# Side-chain chemistry of a minibinder against ribosomal protein bL25

The site on large ribosomal subunit protein bL25 from Flexistipes posed a mixed chemical problem. Its strands and loops placed aromatic and aliphatic side chains beside charges and exposed backbone, so a binder had to cover nonpolar surface while satisfying polar groups that lost their water. All structures and binding outcomes here were computed, not measured.

Target sequence: MLETVKWEAIPREDMTKGQLKDNRENGMIPAVVSSRGKESTSLFVKLSDLQRRPYGNFIVDLVFPNKKKPINCFLKNIQFSHVGYKILHVDFQELTKGQEVDIEIPLRLTGEPVGLDKGGIVNQLIDSVMIRTLPRHLPEKFEMDISHLDVNDSIDITELELPDEITLLDPTEGTVASIIVPKEEPLEPETEEEEEELEEEEAESEESSEEEKE

Starting binder sequence: GYSEEELKERLRQQIKVLEDYLGKPLSKKEEDRIIDEAMRLMQLFGFSPNQALKYLLPEAYEEYRESINQ

Backbone model:
Amino acid sequence: MLETVKWEAIPREDMTKGQLKDNRENGMIPAVVSSRGKESTSLFVKLSDLQRRPYGNFIVDLVFPNKKKPINCFLKNIQFSHVGYKILHVDFQELTKGQEVDIEIPLRLTGEPVGLDKGGIVNQLIDSVMIRTLPRHLPEKFEMDISHLDVNDSIDITELELPDEITLLDPTEGTVASIIVPKEEPLEPETEEEEEELEEEEAESEESSEEEKE
Amino acid sequence: GYSEEELKERLRQQIKVLEDYLGKPLSKKEEDRIIDEAMRLMQLFGFSPNQALKYLLPEAYEEYRESINQ
């Protein structure tokens, strides 16, 4: 079952861009909750709650002061600024019993592939999938076993087994993961730099030269 | 879902793949910095590991994806 958090939801009215900026500076992030067949609800959420959220998917109970029941939803999208990694706006999607939702589910690889013994590494090209299902069928994650993969073997998304209640939306084709052998590098720069520094330190233990400082 | 250590290991594996497209190898300090920044992007903005690496290493990621789509 997905982890559930309770977050305070503060109703918001129509505001100017300057008023929204002031609220962000005070740790109040503009958000909306969308529901199929209903008007969206505008709110603020605390930046501190967003920063402490669980990794991966989770369920949010948005607690409004003017509602008796929280709105059960999930975090659908975050808009951010490249400058200072600021969160600008958050979209939530309400989870309504009997109504299908589209949600991105992480795809996890399990098992140790045979190809690792031969110097292979795992290249995972698809790390999440978009699905459509009812809220009661939401998985936390999908797993695909790659224990049987040798070097140059791959596993395709069509090999992902899904319950009948879950519809795969995207991607419907393509390689999930492959076992590849990286190009062998003769030397790593960090290793060479460390050996050179140690040799320079020994040679300079008697007399130092400012010309060799970095 | 994921532990912090599982996510960091996933990132390390994918960075090894991307190194072939960077033009030079990464030092351990550079790798650790990229991993830490990717973890911040994942925590703050909900990026997947691949989305975080695409954001941080866009040129290498584009070359990598073009090589696969051939």

The 70-residue binder had four helices. Helices 1, 3 and 4 met the target segment from Asn123 to Asp127, while helix 2 lay against target Arg53, Tyr55, Phe80 and Tyr85. Each step mutated the running best and was compared with it. Mutations were always in the binder, and target residues are labelled as such.

## Step 1. Position 10

Arg10 to Glu was strongly disfavored by the calculation. The arginine, on helix 1, had hydrogen-bonded to target Gln124 and formed a salt bridge with target Asp127. The variant could not be placed reliably, plausibly because a carboxylate turned that attraction into repulsion. The starting design was kept.

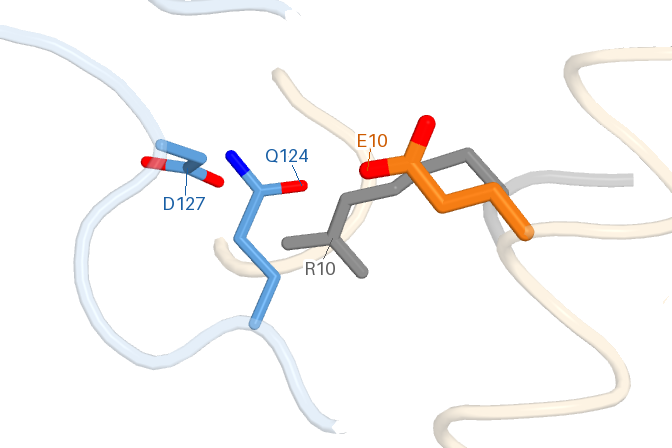
Arg10 to Glu, with the old side chain gray, the new one orange, and target Gln124 and Asp127 blue. Here and below, any dashes link polar atoms that lie close in one sampled model; the text follows the consensus of the predictions, so the two can differ.

## Step 2. Position 64

Tyr64 to Trp was expected to help and entered the running best. The indole preserved tyrosine's hydrogen bond and packing with target Asn123 and also reached target Leu125. The larger ring probably covered more nonpolar surface without sacrificing a donor.

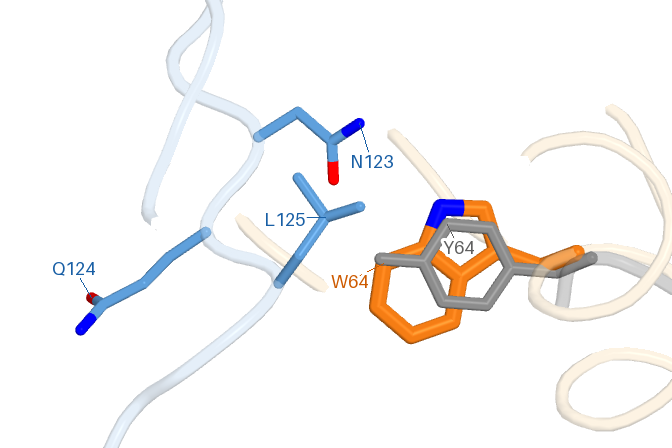
Tyr64 to Trp beside target Asn123, Gln124 and Leu125.

## Step 3. Positions 50 and 65

Asn50 to Ser with Arg65 to Leu was expected to hurt greatly and was discarded. Asn50 had hydrogen-bonded to the backbone of target Gln124 and Leu125, and Arg65 to that of target Leu125. No dependable binding mode emerged. Serine may have been too short, and leucine's side chain cannot hydrogen-bond, but their effects were not separated.

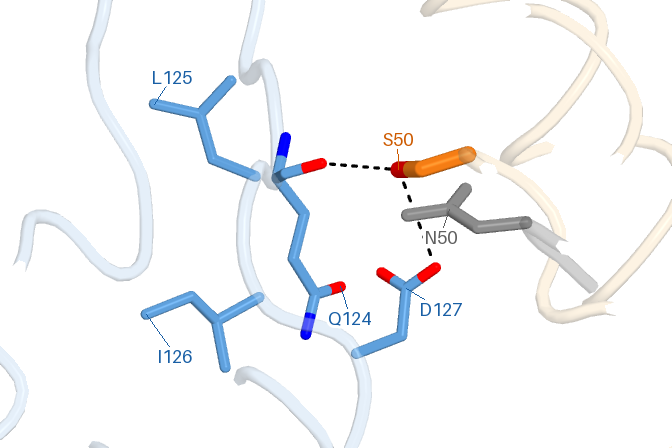
Asn50 to Ser beside target Gln124 through Asp127.

## Step 4. Position 2

The calculation disfavored Tyr2 to Thr, so tyrosine stayed. Its ring had rested on target Pro106 and Arg108. Threonine gained a hydrogen bond to that arginine but missed the proline, suggesting that broad packing was worth more here. Binder Gln14 also lost its hydrogen bond to target Asn123.

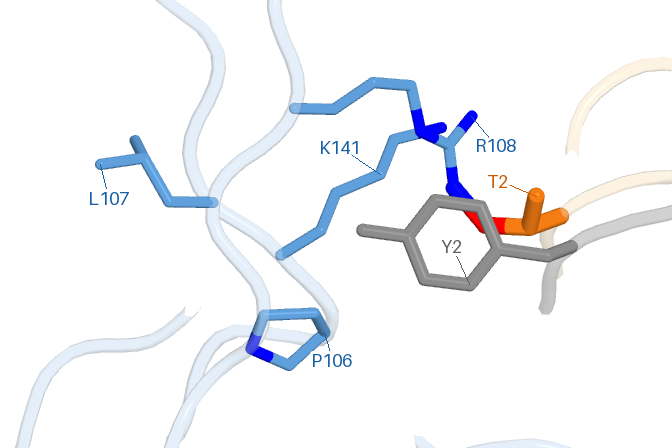
Tyr2 to Thr beside target Pro106 and Arg108.

## Step 5. Positions 13, 43 and 68

Gln13 to Thr, Gln43 to Arg and Ile68 to Val were favored together and carried forward. Thr13 settled against target Val122, which glutamine had only grazed, and Val68 stayed on target Leu125. Arg43 kept the backbone bonding with target Arg53, exchanged a hydrogen bond to target Gln51 for packing, and added one to target Tyr55. No single mutation could be credited.

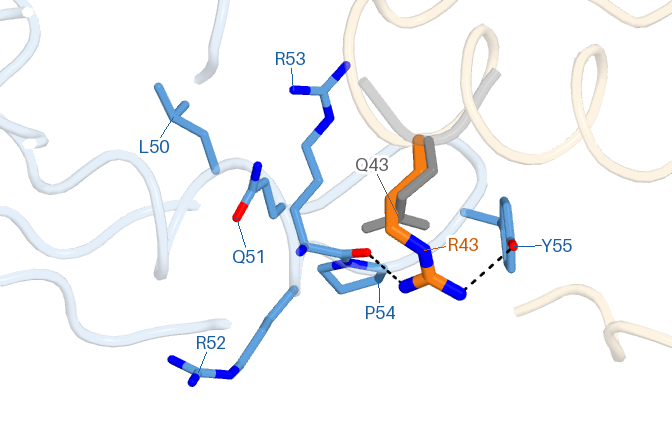
Gln43 to Arg beside target Gln51, Arg53 and Tyr55.

## Step 6. Positions 20 and 25

Asp20 to His with Pro25 to Lys was expected to help, giving a new running best. Aspartate had hardly met target Lys183, whereas histidine lay against target Ile180, Pro182 and Lys183 and hydrogen-bonded to the lysine's backbone. Binder Tyr21 also reached target Ile180, although Gln14 lost its hydrogen bonds and Arg43 left target Gln51. Lys25 made no lasting contact, so histidine was the likelier, though unproven, contributor.

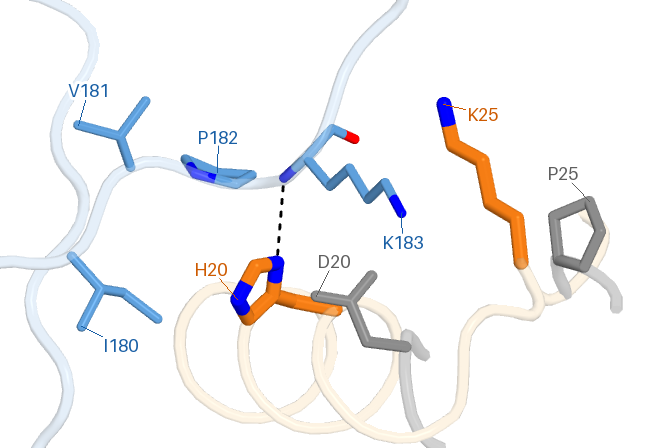
Asp20 to His and Pro25 to Lys, with target Ile180 through Lys183.

## Step 7. Positions 14 and 45

Gln14 to Lys with Phe45 to Pro was disfavored and dropped. Phe45 had nestled among target Phe80, Tyr85 and Ile87, whereas proline met target Arg53, Leu75 and Ile78 as the binder shifted. Lys14 made only glancing contact, and Arg10 lost its salt bridge. Removing the aromatic ring, straining helix 2 or adding the charge could each have contributed.

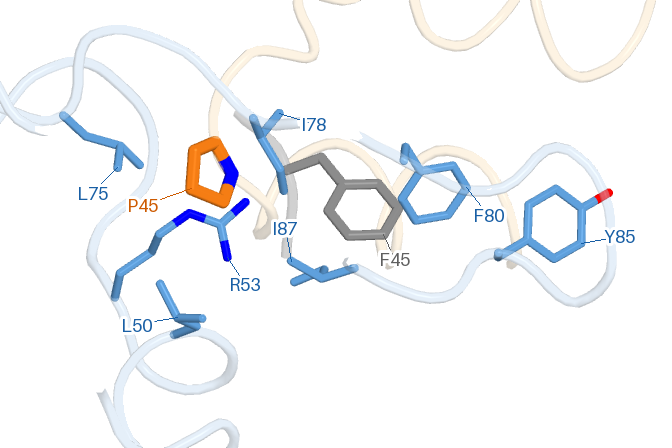
Phe45 to Pro among target Arg53, Leu75, Ile78, Phe80, Tyr85 and Ile87.

## Step 8. Positions 7, 14 and 24

The calculation strongly disfavored Leu7 to Ile, Gln14 to Lys and Lys24 to Met together, and none was kept. Ile7 still touched target Tyr55, and position 24 stayed off the interface. Lys14 bonded to the backbone of target Gln124 and paired with target Asp127, but Arg10 and Asn50 lost their hydrogen bonds to that glutamine. The new contacts apparently displaced more useful ones.

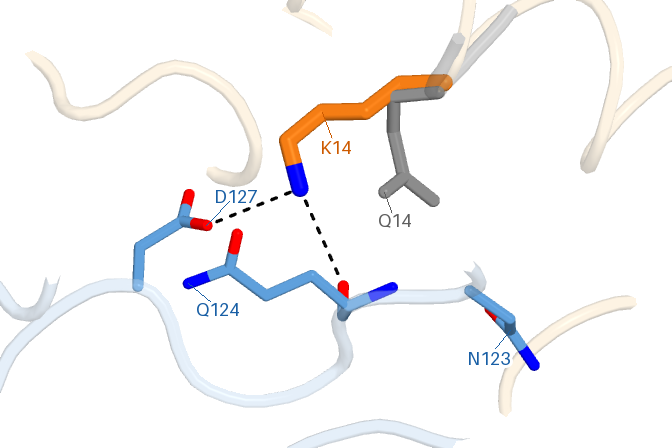
Gln14 to Lys beside target Asn123, Gln124 and Asp127.

## Step 9. Position 48

Ser48 to Phe left the prediction about level and was not adopted. Serine's hydrogen bond to target Asp127 gave way to ring packing against target Glu104, Pro106 and Ser128, and binder Met42 gained contact with target Tyr55. Gains and losses seemed to cancel.

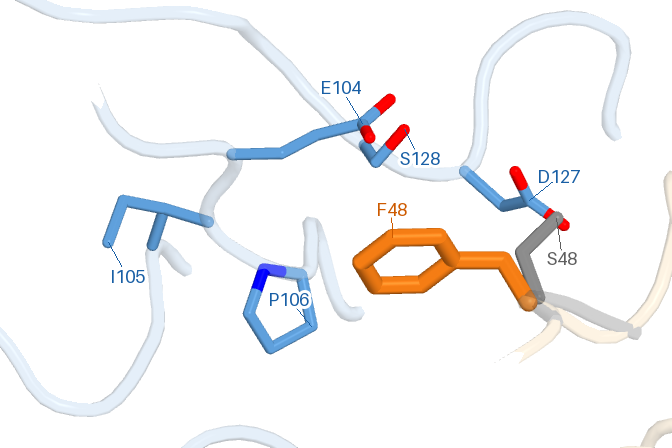
Ser48 to Phe beside target Glu104, Pro106, Asp127 and Ser128.

## Step 10. Position 7

Leu7 to Ile alone was expected neither to help nor to hurt, and leucine remained. Either isomer lay against target Tyr55, which made this mutation an unlikely cause of the decline in step 8.

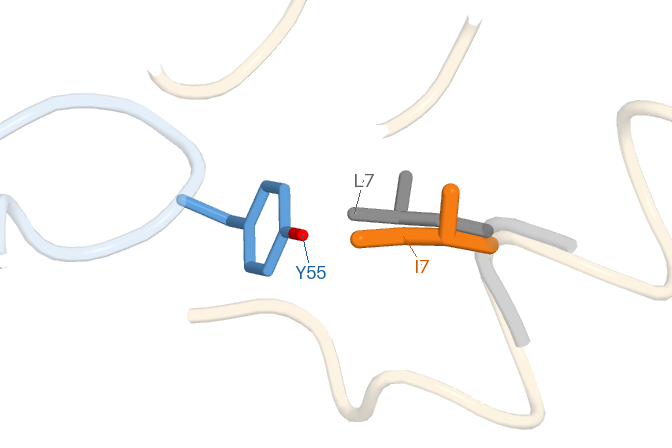
Leu7 to Ile beside target Tyr55.

## Step 11. Positions 2, 10 and 42

Tyr2 to Gln, Arg10 to Asn and Met42 to Tyr were jointly expected to hurt severely and were rejected. Tyr42 leaned on target Tyr55, but Gln2 missed target Pro106, and the short, neutral Asn10 held none of arginine's contacts. Binder Glu6 also lost its salt bridge to target Arg108. The losses echoed steps 1 and 4 without isolating a cause.

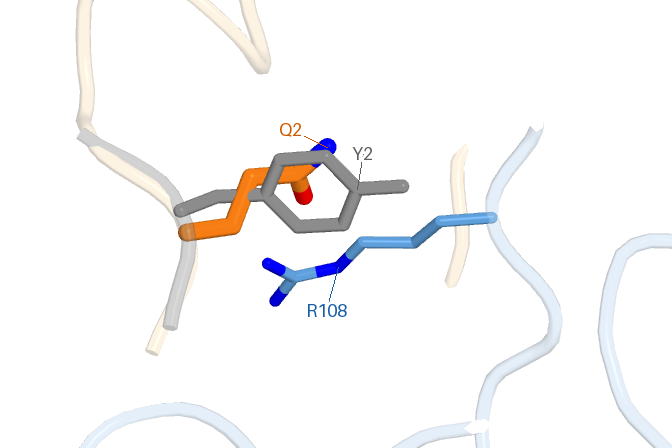
Tyr2 to Gln beside target Arg108, with the old binder laid onto the new pose.

## Step 12. Positions 28, 48 and 62

Lys28 to Arg, Ser48 to Phe and Glu62 to Arg were roughly neutral in the calculation, so the running best stood. Positions 28 and 62 had no persistent target contact before or after. Phe48 again traded a hydrogen bond for packing, now including target Ile105.

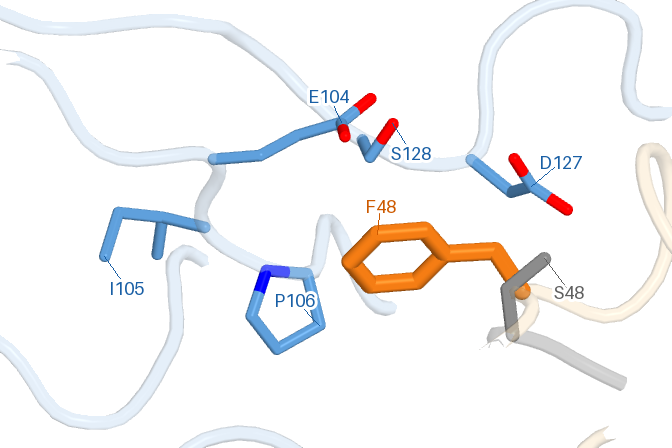
Ser48 to Phe with target Glu104, Ile105, Pro106 and Ser128.

## Step 13. Positions 14 and 28

Gln14 to Lys with Lys28 to Arg was strongly disfavored and set aside. Lys14 formed a salt bridge with target Asp127, but the binder moved, Arg10 left target Gln124, and Leu44 lost its backbone hydrogen bond to target Arg53. Arg28 made no steady contact and had been tolerated in step 12, which implicated Lys14, perhaps through competition with Arg10 one helical turn away.

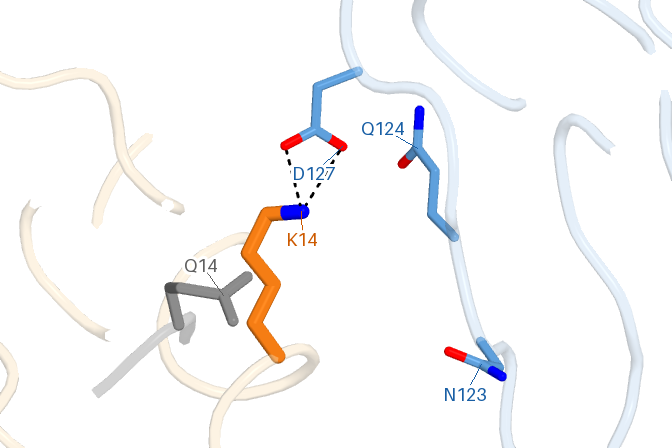
Gln14 to Lys with target Asn123, Gln124 and Asp127.

## Step 14. Positions 45, 50 and 65

The combination of Phe45 to Trp, Asn50 to Asp and Arg65 to His was expected to hurt greatly and was not retained. Asp50, lacking an amide donor, lost the bonds to the backbone of target Gln124 and Leu125 and brought negative charge near target Asp127. His65 disengaged from target Leu125, Trp45 from target Ile87, and binder Phe47 from target Phe80. Any of these could have mattered.

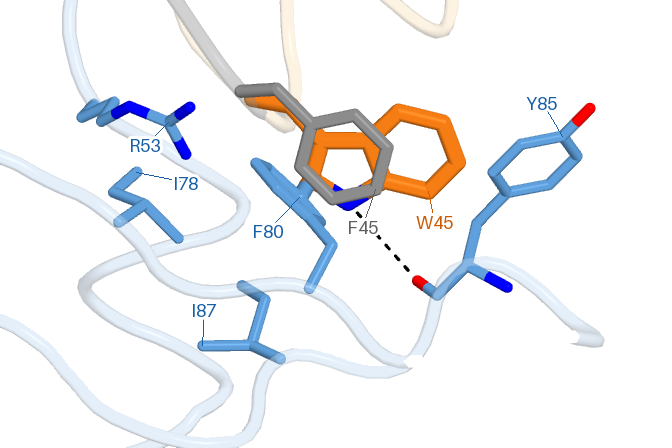
Phe45 to Trp beside target Phe80, Tyr85 and Ile87.

## Step 15. Positions 43, 55 and 68

Arg43 to Lys, binder Tyr55 to Phe and Val68 to Leu made no clear computed difference and were not carried forward. Lys43 reproduced arginine's contacts, Leu68 stayed on target Leu125, and Phe55 kept target Phe80 and Tyr85 while adding target His82. Preserving each side chain's character appeared sufficient.

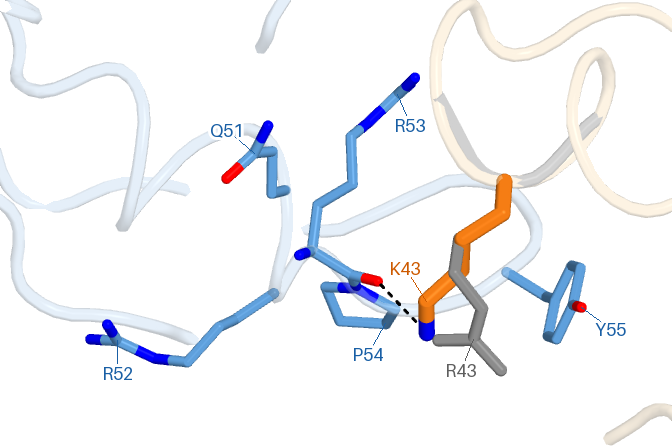
Arg43 to Lys beside target Arg53 and Tyr55, with the old binder laid onto the new pose.

## Step 16. Positions 7, 46 and 49

Leu7 to Val, Gly46 to Ser and Pro49 to Gly were heavily disfavored as a set and discarded. Ser46 gained a hydrogen bond to target Arg53, but the shorter Val7 only brushed target Tyr55, and binder Met39 lost its packing there. Position 49 remained marginal to the interface. Altered loop flexibility may have contributed, which the contacts could not establish.

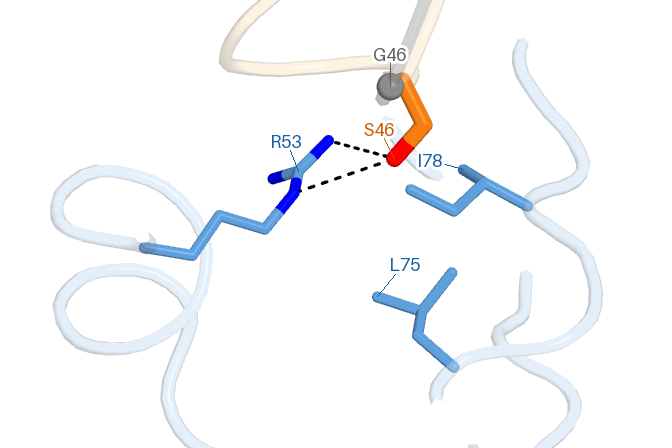
Gly46 to Ser beside target Arg53, Leu75 and Ile78.

## Step 17. Positions 20, 50 and 51

His20 to Arg, Asn50 to Phe and binder Gln51 to Phe were together expected to hurt badly and were dropped. The variant had no trustworthy placement, so its contacts were unknown. Phenylalanine could not have supplied the side-chain hydrogen bonds of Asn50, and arginine may have fitted poorly near target Pro182. Binder Gln51 had only skimmed target Glu104.

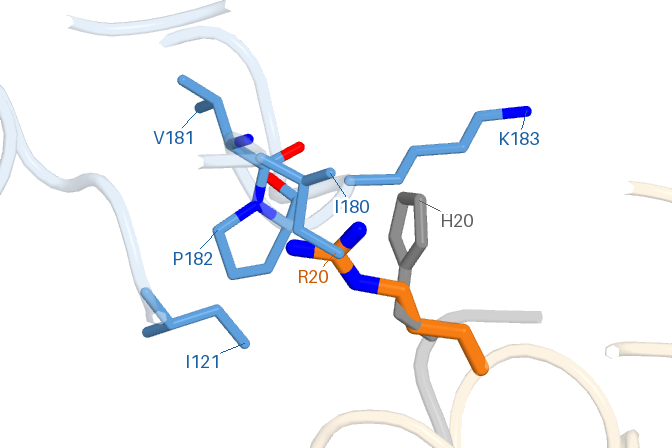
His20 to Arg beside target Ile180, Pro182 and Lys183, with the variant laid onto the earlier design's pose.

## What the predictions favored

The overall best came from step 6 and carried Gln13 to Thr, Asp20 to His, Pro25 to Lys, Gln43 to Arg, Tyr64 to Trp and Ile68 to Val. The calculation strongly favored it over the start and modelled its interface confidently.

Final binder sequence: GYSEEELKERLRTQIKVLEHYLGKKLSKKEEDRIIDEAMRLMRLFGFSPNQALKYLLPEAYEEWRESVNQ

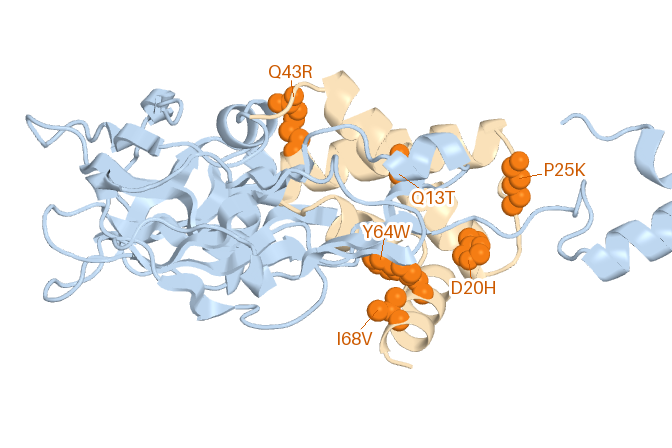
The final complex, with the target pale blue, the binder pale orange and side chains that differ from the start as orange spheres.

Around target Gln124 to Asp127, the predictions favored well-placed hydrogen-bond donors: Arg10 and, on the evidence of combined mutations, Asn50 and possibly Arg65. Elsewhere they favored rings, with Tyr2 on target Pro106 and Arg108 and Trp64 on target Asn123 and Leu125. Less directly, they supported His20 near target Pro182 and Phe45 among target Phe80, Tyr85 and Ile87. Target Tyr55 accepted leucine or isoleucine at binder position 7 and arginine or lysine at 43, while position 48 tolerated serine or phenylalanine.

The predictions argued against glutamate at 10 and threonine at 2. They also disfavored every combination that replaced Asn50 or Phe45, set Lys14 beside Arg10, or shortened Leu7 while altering the loop at Gly46 and Pro49. Added contacts were favored only where the existing network around target Gln124 and Asp127 kept Arg10 and Asn50 engaged.